# Nanobody variants against an alphaproteobacterial N-acetyltransferase

The surface covered by this nanobody (VHH) centred on a β-strand and nearby aspartate-rich loops of an N-acetyltransferase from Alphaproteobacteria. It included a tryptophan and an arginine and extended to the end of a helix.

Target sequence: MSDLTLHDDGRQLTTDVEGHELVIRYDWQSDDVMRVDFVGVPSALGGRGLGTKLVGKLVEKARAENFKLVPICGFARTQIDRHPDWKDVLA

Starting nanobody: EVQLVESGGGVVQPGGSLRLSCAASGFTISSYPMYWYRQAAGIERELIAYILSKGRTFYVDSVKGRFTISRDNSENTMYLQMNSLRAEDTGLYYCARPTDTDGYRPRSLEEEFHWGQGTLVTVSS

Modelled complex:
């Protein structure tokens, strides 16, 4: 699986895989805290670990840009809970 | 009453620069995230940049490195410095402040923000 490149339009992060759009919708809770509202992987791409990889790319972004996450989205919360090494990005 | 007044638009050659201003009244500009949108003829307004209350900024890829958002709290004014302008930057430029959301979810972009009247930027050879 090649690395995902996230495109940030200021309100959501997107990437294209095999003609399908993966998405993270977010809103800034403050200058330093991003609320993660939704993680979307089309059902055609399900079962391939792409949602986990997508959250992982968000974790990388949060570290690089020095912000924390509030995962309102249950999928995002579950993925971070399953990866102890990602817990530094939790607000 | 919340009012936003954009200025500084004009006609400029490719590669040129303009500085847009957004004068705010009825609120303190540093208390809100502030946004720049633009609209080319026949398409929807698109977000280009914002500055959050403490100064974190965002730029869409098409303007990153060329545009700089800032504000002067003593003048209650936000700015957009636009360098290396291109023909595709032509459009009507709006500043915007989010509306106060007392549990009501806006149904459209127009309802989501207080808008200025816009200032026209034309990049032509």

The structures and binding outcomes here are all predictions, with no affinity measurements behind them. Numbering is sequential along each chain and follows no antibody scheme. Each variant was made from, and compared with, the best design so far, called the baseline. All mutations were in the binder.

## Arg56→His + Phe58→Glu

In CDR2, Arg56 lay against target Trp28, Asp31 and Phe67 and hydrogen-bonded to the backbone of Asp31, Glu65 and Asn66. Phe58 covered the target's Asp8–Gly10 loop. Replacing both was predicted to be very harmful, and no reliable binding pose emerged. Histidine probably lacked arginine's reach, while glutamate brought negative charge toward two aspartates.

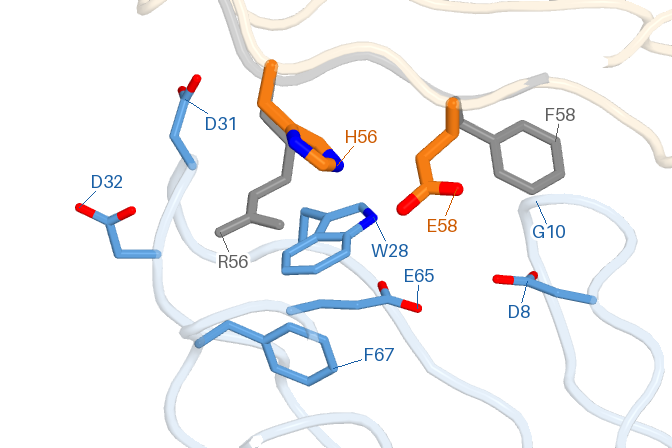
Arg56→His + Phe58→Glu on the earlier pose near target Asp8, Trp28, Asp31 and Glu65, with old side chains gray, new ones orange and target residues blue. Here and below, any dashes link polar atoms that lie close in one sampled model; the description keeps to bonds found in a majority of the models.

## Ser53→Asp + Lys54→Val

Both CDR2 residues hydrogen-bonded to target Asp31 through their backbones, and Lys54 also rested against it. The result was a large predicted loss, with no dependable placement of the binder. Adding an acid and removing a base may have made the loop a poor host for an aspartate.

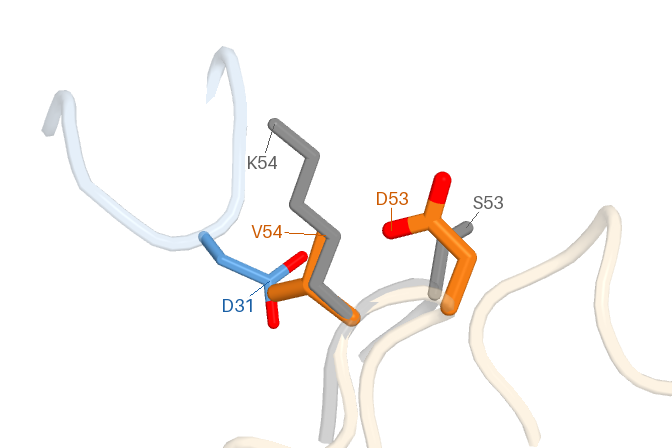
Ser53→Asp + Lys54→Val on the earlier pose, beside target Asp31.

## Tyr50→Ile

Tyr50 in CDR2 contacted target Gly10 and Trp28, hydrogen-bonding to the glycine's backbone and to the tryptophan. Isoleucine was predicted to be highly damaging and left the pose uncertain. A short aliphatic side chain presumably could not bridge these residues, and it had no hydroxyl to offer.

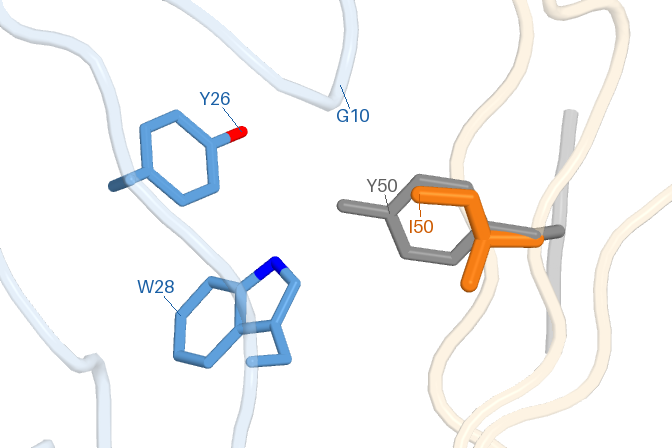
Tyr50→Ile with target Gly10, Tyr26 and Trp28.

## Lys54→Tyr + Arg56→Thr

Lys54 and Arg56 both held target Asp31, and Arg56 also reached Glu65 and Asn66. A large predicted loss followed, without a well-defined complex. Removing two positive charges beside an acidic loop was a plausible cause, though neither mutation was isolated.

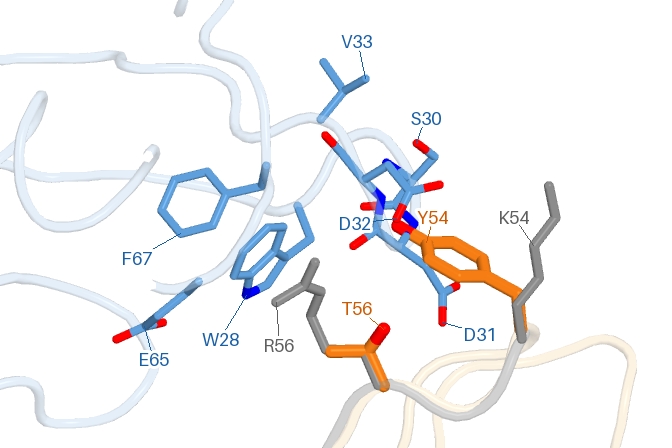
Lys54→Tyr + Arg56→Thr on the earlier pose, near target Trp28, Asp31, Asp32 and Glu65.

## Tyr50→Lys + Glu112→Tyr

Tyr50 spanned target Gly10 and Trp28, while Glu112 in CDR3 formed a salt bridge with target Arg11. This pair was predicted to be very harmful. No convincing pose remained, perhaps because an aromatic contact and a charge pair were removed together.

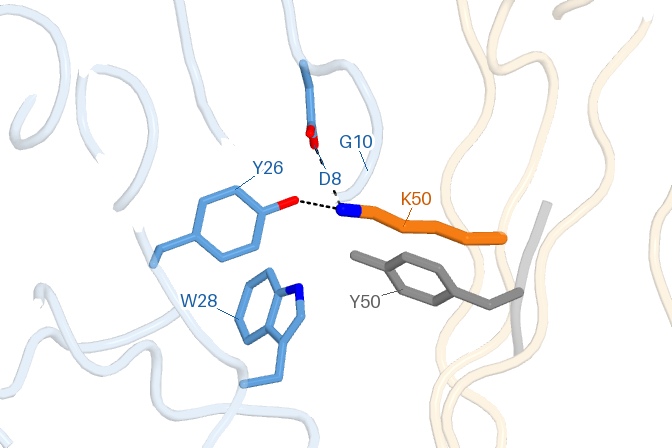
Tyr50→Lys with target Asp8, Gly10, Tyr26 and Trp28.

## Lys54→Ser + Phe58→Met

Lys54 touched target Asp31, and Phe58 lay over target Asp8, Asp9 and Gly10. The combination was predicted to be severely damaging, and its contacts could not be assigned reliably. Serine could in principle keep the backbone bond, so the missing lysine side chain or the missing ring may have mattered.

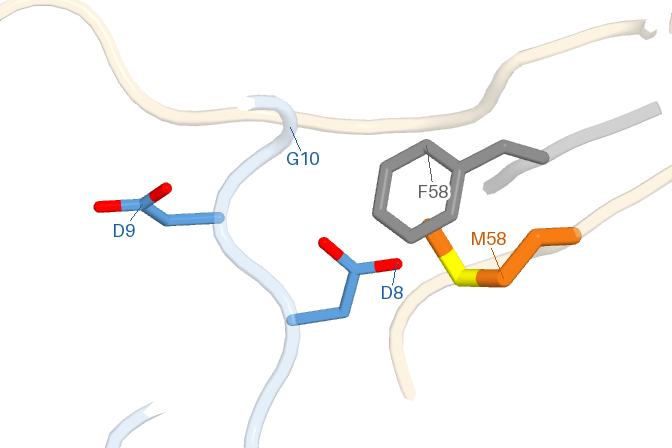
Phe58→Met with target Asp8, Asp9 and Gly10.

## Ser53→Arg + Tyr104→Gly

Ser53 made a backbone hydrogen bond to target Asp31, whereas Tyr104 in CDR3 had no consistent target contact. Together the mutations were predicted to be helpful, and this variant became the baseline. Arg53 kept the same bond, and Gly104 made no lasting contact either, so the contacts did not explain the gain. Extra positive charge near the acidic loop may have contributed, as may altered CDR3 flexibility.

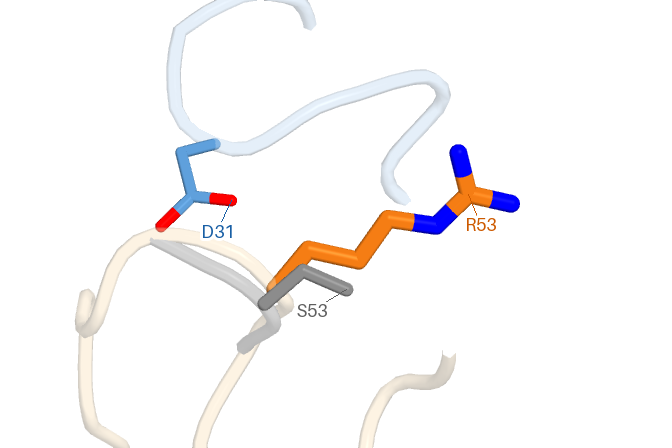
Ser53→Arg beside target Asp31.

## Phe58→His

Phe58 rested on target Asp8, Asp9 and Gly10. Histidine brought a predicted gain and was carried forward.

His58 touched only Asp8, and the pose shifted. Binder Tyr35 met target Gly10, while in the framework Tyr37 hydrogen-bonded to the backbone of target Asp9 and Leu47 settled against that residue. Binder Tyr50 loosened its hold on Gly10, and Arg56 left target Trp28. A smaller, more polar ring probably suited the acidic loop and let it approach the framework.

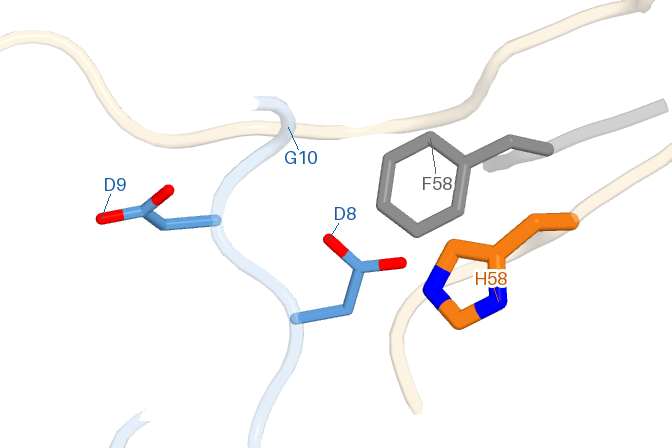
Phe58→His with target Asp8, Asp9 and Gly10.

## Tyr35→Thr + Pro98→Arg

Tyr35 in CDR1 touched target Gly10, and Pro98 in CDR3 had no regular partner on the target. The pair was predicted to be advantageous, and both mutations entered the baseline.

Thr35 made no persistent contact, but Arg98 lay against target Arg11 and Asp27, formed a salt bridge with Asp27 and hydrogen-bonded to the Tyr26 backbone. Binder Glu112, by then paired with target Arg25, returned to Arg11, which binder Phe113 also contacted. Arginine's grip on the strand was a likely contributor, although the smaller Thr35 may have made room for it.

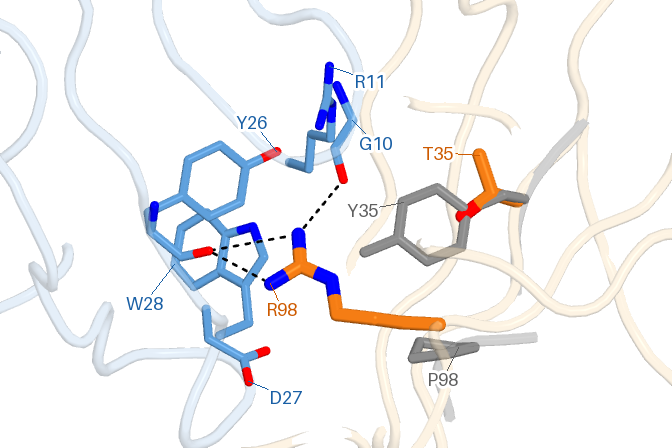
Tyr35→Thr + Pro98→Arg with target Gly10, Arg11, Tyr26, Asp27 and Trp28.

## Glu112→Ala

Glu112 lay alongside target Arg11 and formed a salt bridge with it. Alanine was predicted to be harmful and was not kept. It only grazed Arg11, suggesting that the charge pair supported the interface, although the binder could still dock in the model without it.

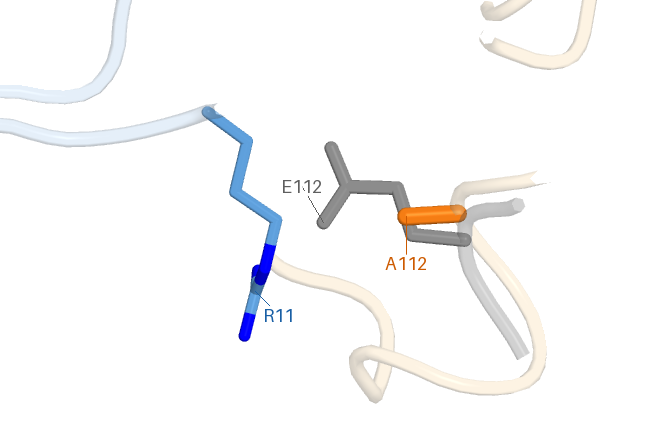
Glu112→Ala beside target Arg11.

## Arg56→Glu + Ser108→Glu

Arg56 now had a salt bridge to target Asp32 in addition to its bonds to Asp31, Glu65 and Asn66. Ser108 in CDR3 only brushed target Arg11. The two glutamates produced a large predicted loss and no trustworthy pose. Charge reversal beside Asp31 and Asp32 seemed the likelier cause, but an effect of Glu108 could not be excluded.

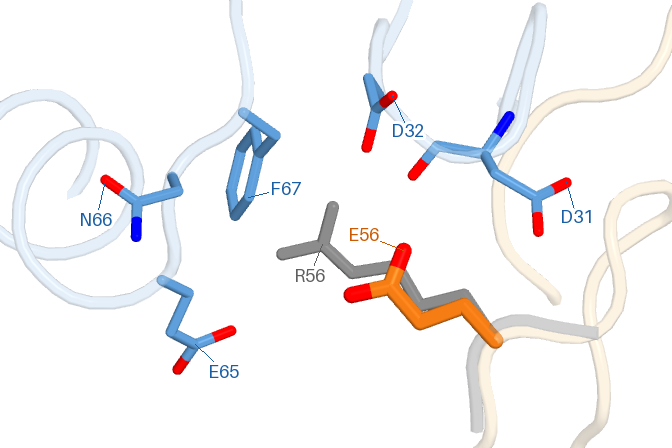
Arg56→Glu on the earlier pose, near target Asp31, Asp32, Glu65 and Asn66.

## Tyr50→Asn + Leu109→Asp

In this baseline Tyr50 contacted target Asp8, Gly10 and Trp28 and hydrogen-bonded to Asp8 and Trp28. Leu109 in CDR3 leaned on target Arg11. Changing both was predicted to be highly damaging, leaving the complex poorly defined. Asparagine was probably too short to replace tyrosine, and aspartate gave up leucine's nonpolar surface despite complementing arginine's charge.

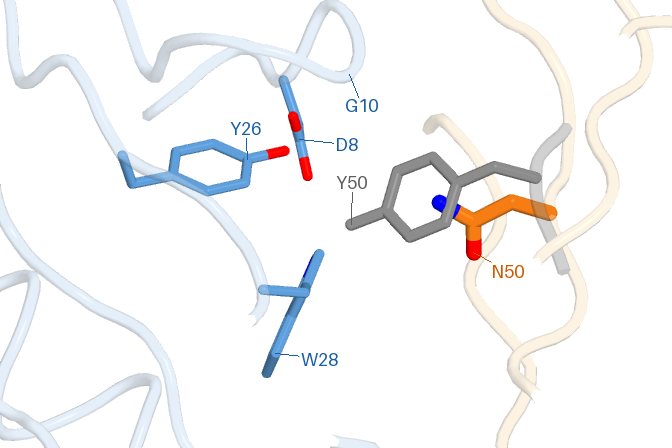
Tyr50→Asn with target Asp8, Gly10, Tyr26 and Trp28.

## Tyr50→Trp + Arg98→Tyr

Tyr50 linked target Asp8 and Trp28, while Arg98 engaged target Arg11, Tyr26 and Asp27. The predicted loss was large, and the binder found no clear position. Tryptophan may have been too bulky and lacked the hydroxyl, while tyrosine at 98 could not form the salt bridge.

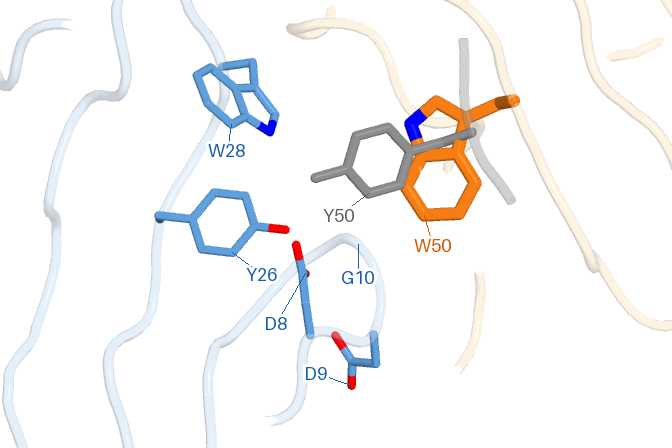
Tyr50→Trp with target Asp8, Asp9, Gly10, Tyr26 and Trp28.

## Arg53→Ser + Arg98→Pro

Arg53 now hydrogen-bonded to the backbone of target Trp28 as well as to Asp31, and Arg98 held target Tyr26 and Asp27. Restoring the starting residues was predicted to be harmful, so both arginines stayed.

Ser53 retained only the backbone bond to Asp31, and Pro98 scarcely reached target Arg11. In CDR3, Thr101 gained bonds to target Arg25 and Arg35, and Gly103 to Arg25, while Arg107 lost its bond to Arg11. The new bonds apparently did not make up for the arginines' contacts along the strand.

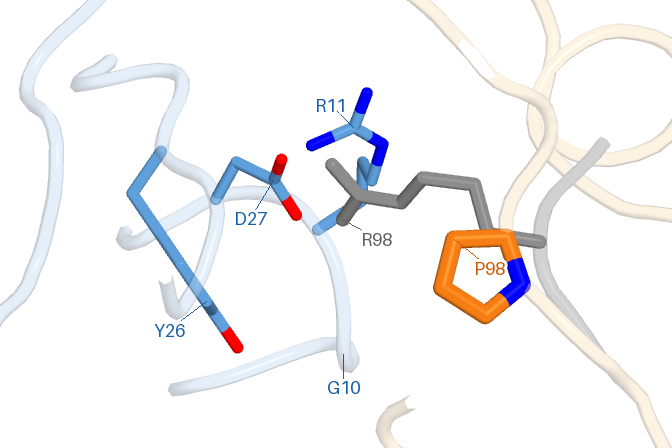
Arg98→Pro with target Gly10, Arg11, Tyr26 and Asp27.

## Arg107→Ser

Arg107 in CDR3 hydrogen-bonded through its backbone to target Arg11. Serine was predicted to be tolerated, with essentially no change, and the baseline kept arginine. Ser107 made only a glancing contact with Arg11, suggesting that neither the long side chain nor that bond contributed much.

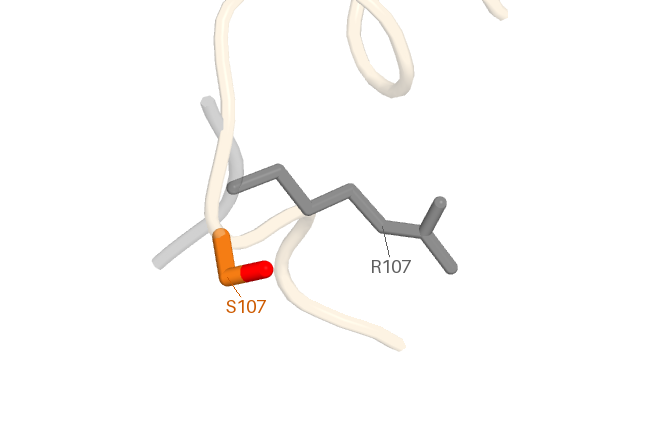
Arg107→Ser, with no target residue close enough to be drawn.

## Arg56→Tyr

Arg56 connected target Asp31 and Asp32 with the backbone of Glu65 and Asn66. This single mutation was predicted to be very harmful.

Tyr56 rested on Glu65 and Asn66 without any of those polar bonds, and the pose moved. Binder Tyr50 lost its contact with target Asp8 and its bond to Trp28, bonding instead to target Lys61 and Glu65. Binder Leu52 left Asp31, and binder Pro33 met Trp28. A neutral ring apparently could not hold CDR2 in register.

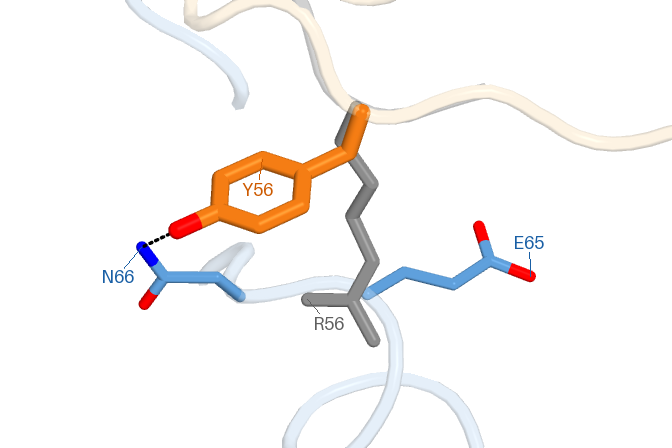
Arg56→Tyr near target Glu65 and Asn66, with the old binder laid onto the new pose.

## Lys54→Asn + Arg56→Lys

Both original residues touched target Asp31 and bonded to it through their backbones, with Arg56 also reaching Asp32, Glu65 and Asn66. The variant showed a large predicted loss.

Lys56 kept the Asp32 salt bridge and the bonds to Glu65 and Asn66, and Asn54 hydrogen-bonded to Asp32. However, both lost Asp31, as did binder Leu52 and Arg53, and Arg53 also released target Trp28. Binder Thr101 gained a bond to target Arg35. Keeping a positive charge at 56 was not enough in this pair, probably because the cradle around Asp31 had opened.

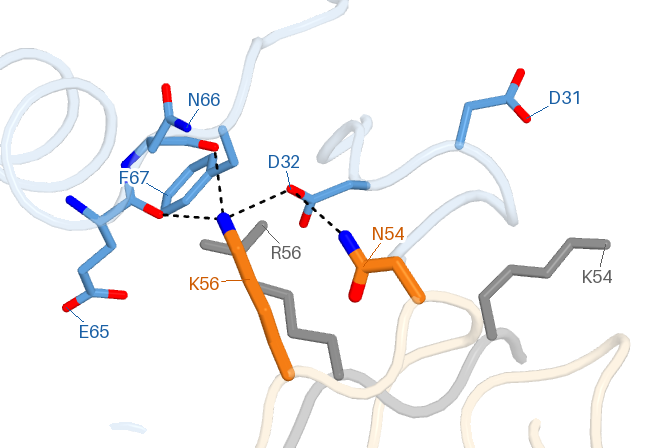
Lys54→Asn + Arg56→Lys with target Asp31, Asp32, Glu65, Asn66 and Phe67.

## Tyr35→Thr + Ser53→Arg + Phe58→His + Pro98→Arg + Tyr104→Gly

The best design overall carried these five mutations. It showed a large predicted gain over the start and had a confidently modelled interface.

Final nanobody: EVQLVESGGGVVQPGGSLRLSCAASGFTISSYPMTWYRQAAGIERELIAYILRKGRTHYVDSVKGRFTISRDNSENTMYLQMNSLRAEDTGLYYCARRTDTDGGRPRSLEEEFHWGQGTLVTVSS

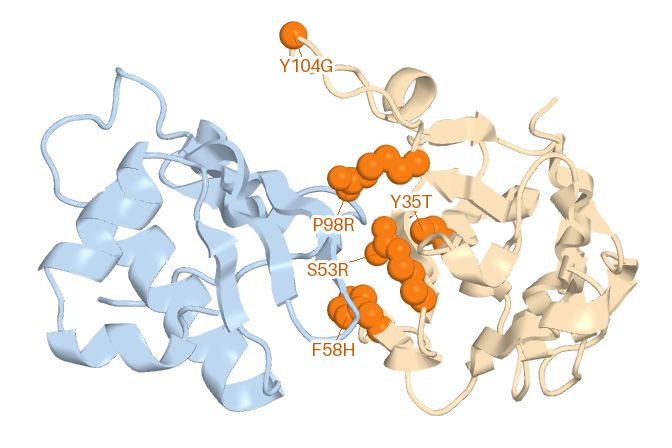
The whole final complex, with the target pale blue, the binder pale orange and side chains that differ from the start as orange spheres.

## What the predictions favored

The predictions favored a CDR2 whose backbone at positions 53–56 cradled target Asp31, with Leu52 alongside and basic side chains at 53, 54 and 56. Arginine at 56 tied the target's Asp31–Asp32 loop to the end of the helix, and tyrosine at 50 supplied a ring and a hydroxyl between target Asp8 and Trp28. At 58, histidine was preferred to phenylalanine, with framework Tyr37 and Leu47 sharing the target's Asp8–Gly10 loop.

In CDR3, the favored arrangement placed arginine at 98 against target Tyr26 and Asp27, and glutamate at 112 against target Arg11, flanked by nonpolar Leu109 and Phe113. Position 107 accepted serine. The mutations kept at 35, 53, 98 and 104 were tested only in pairs, so their individual worth remained uncertain.

The changes to avoid were replacing Tyr50 or Arg56, which brought a large predicted loss in every variant that did so, and removing the acid at 112. On the evidence of paired mutations only, the predictions also disfavored replacing Lys54 or adding acidic side chains to CDR2, where they would face the target's aspartates.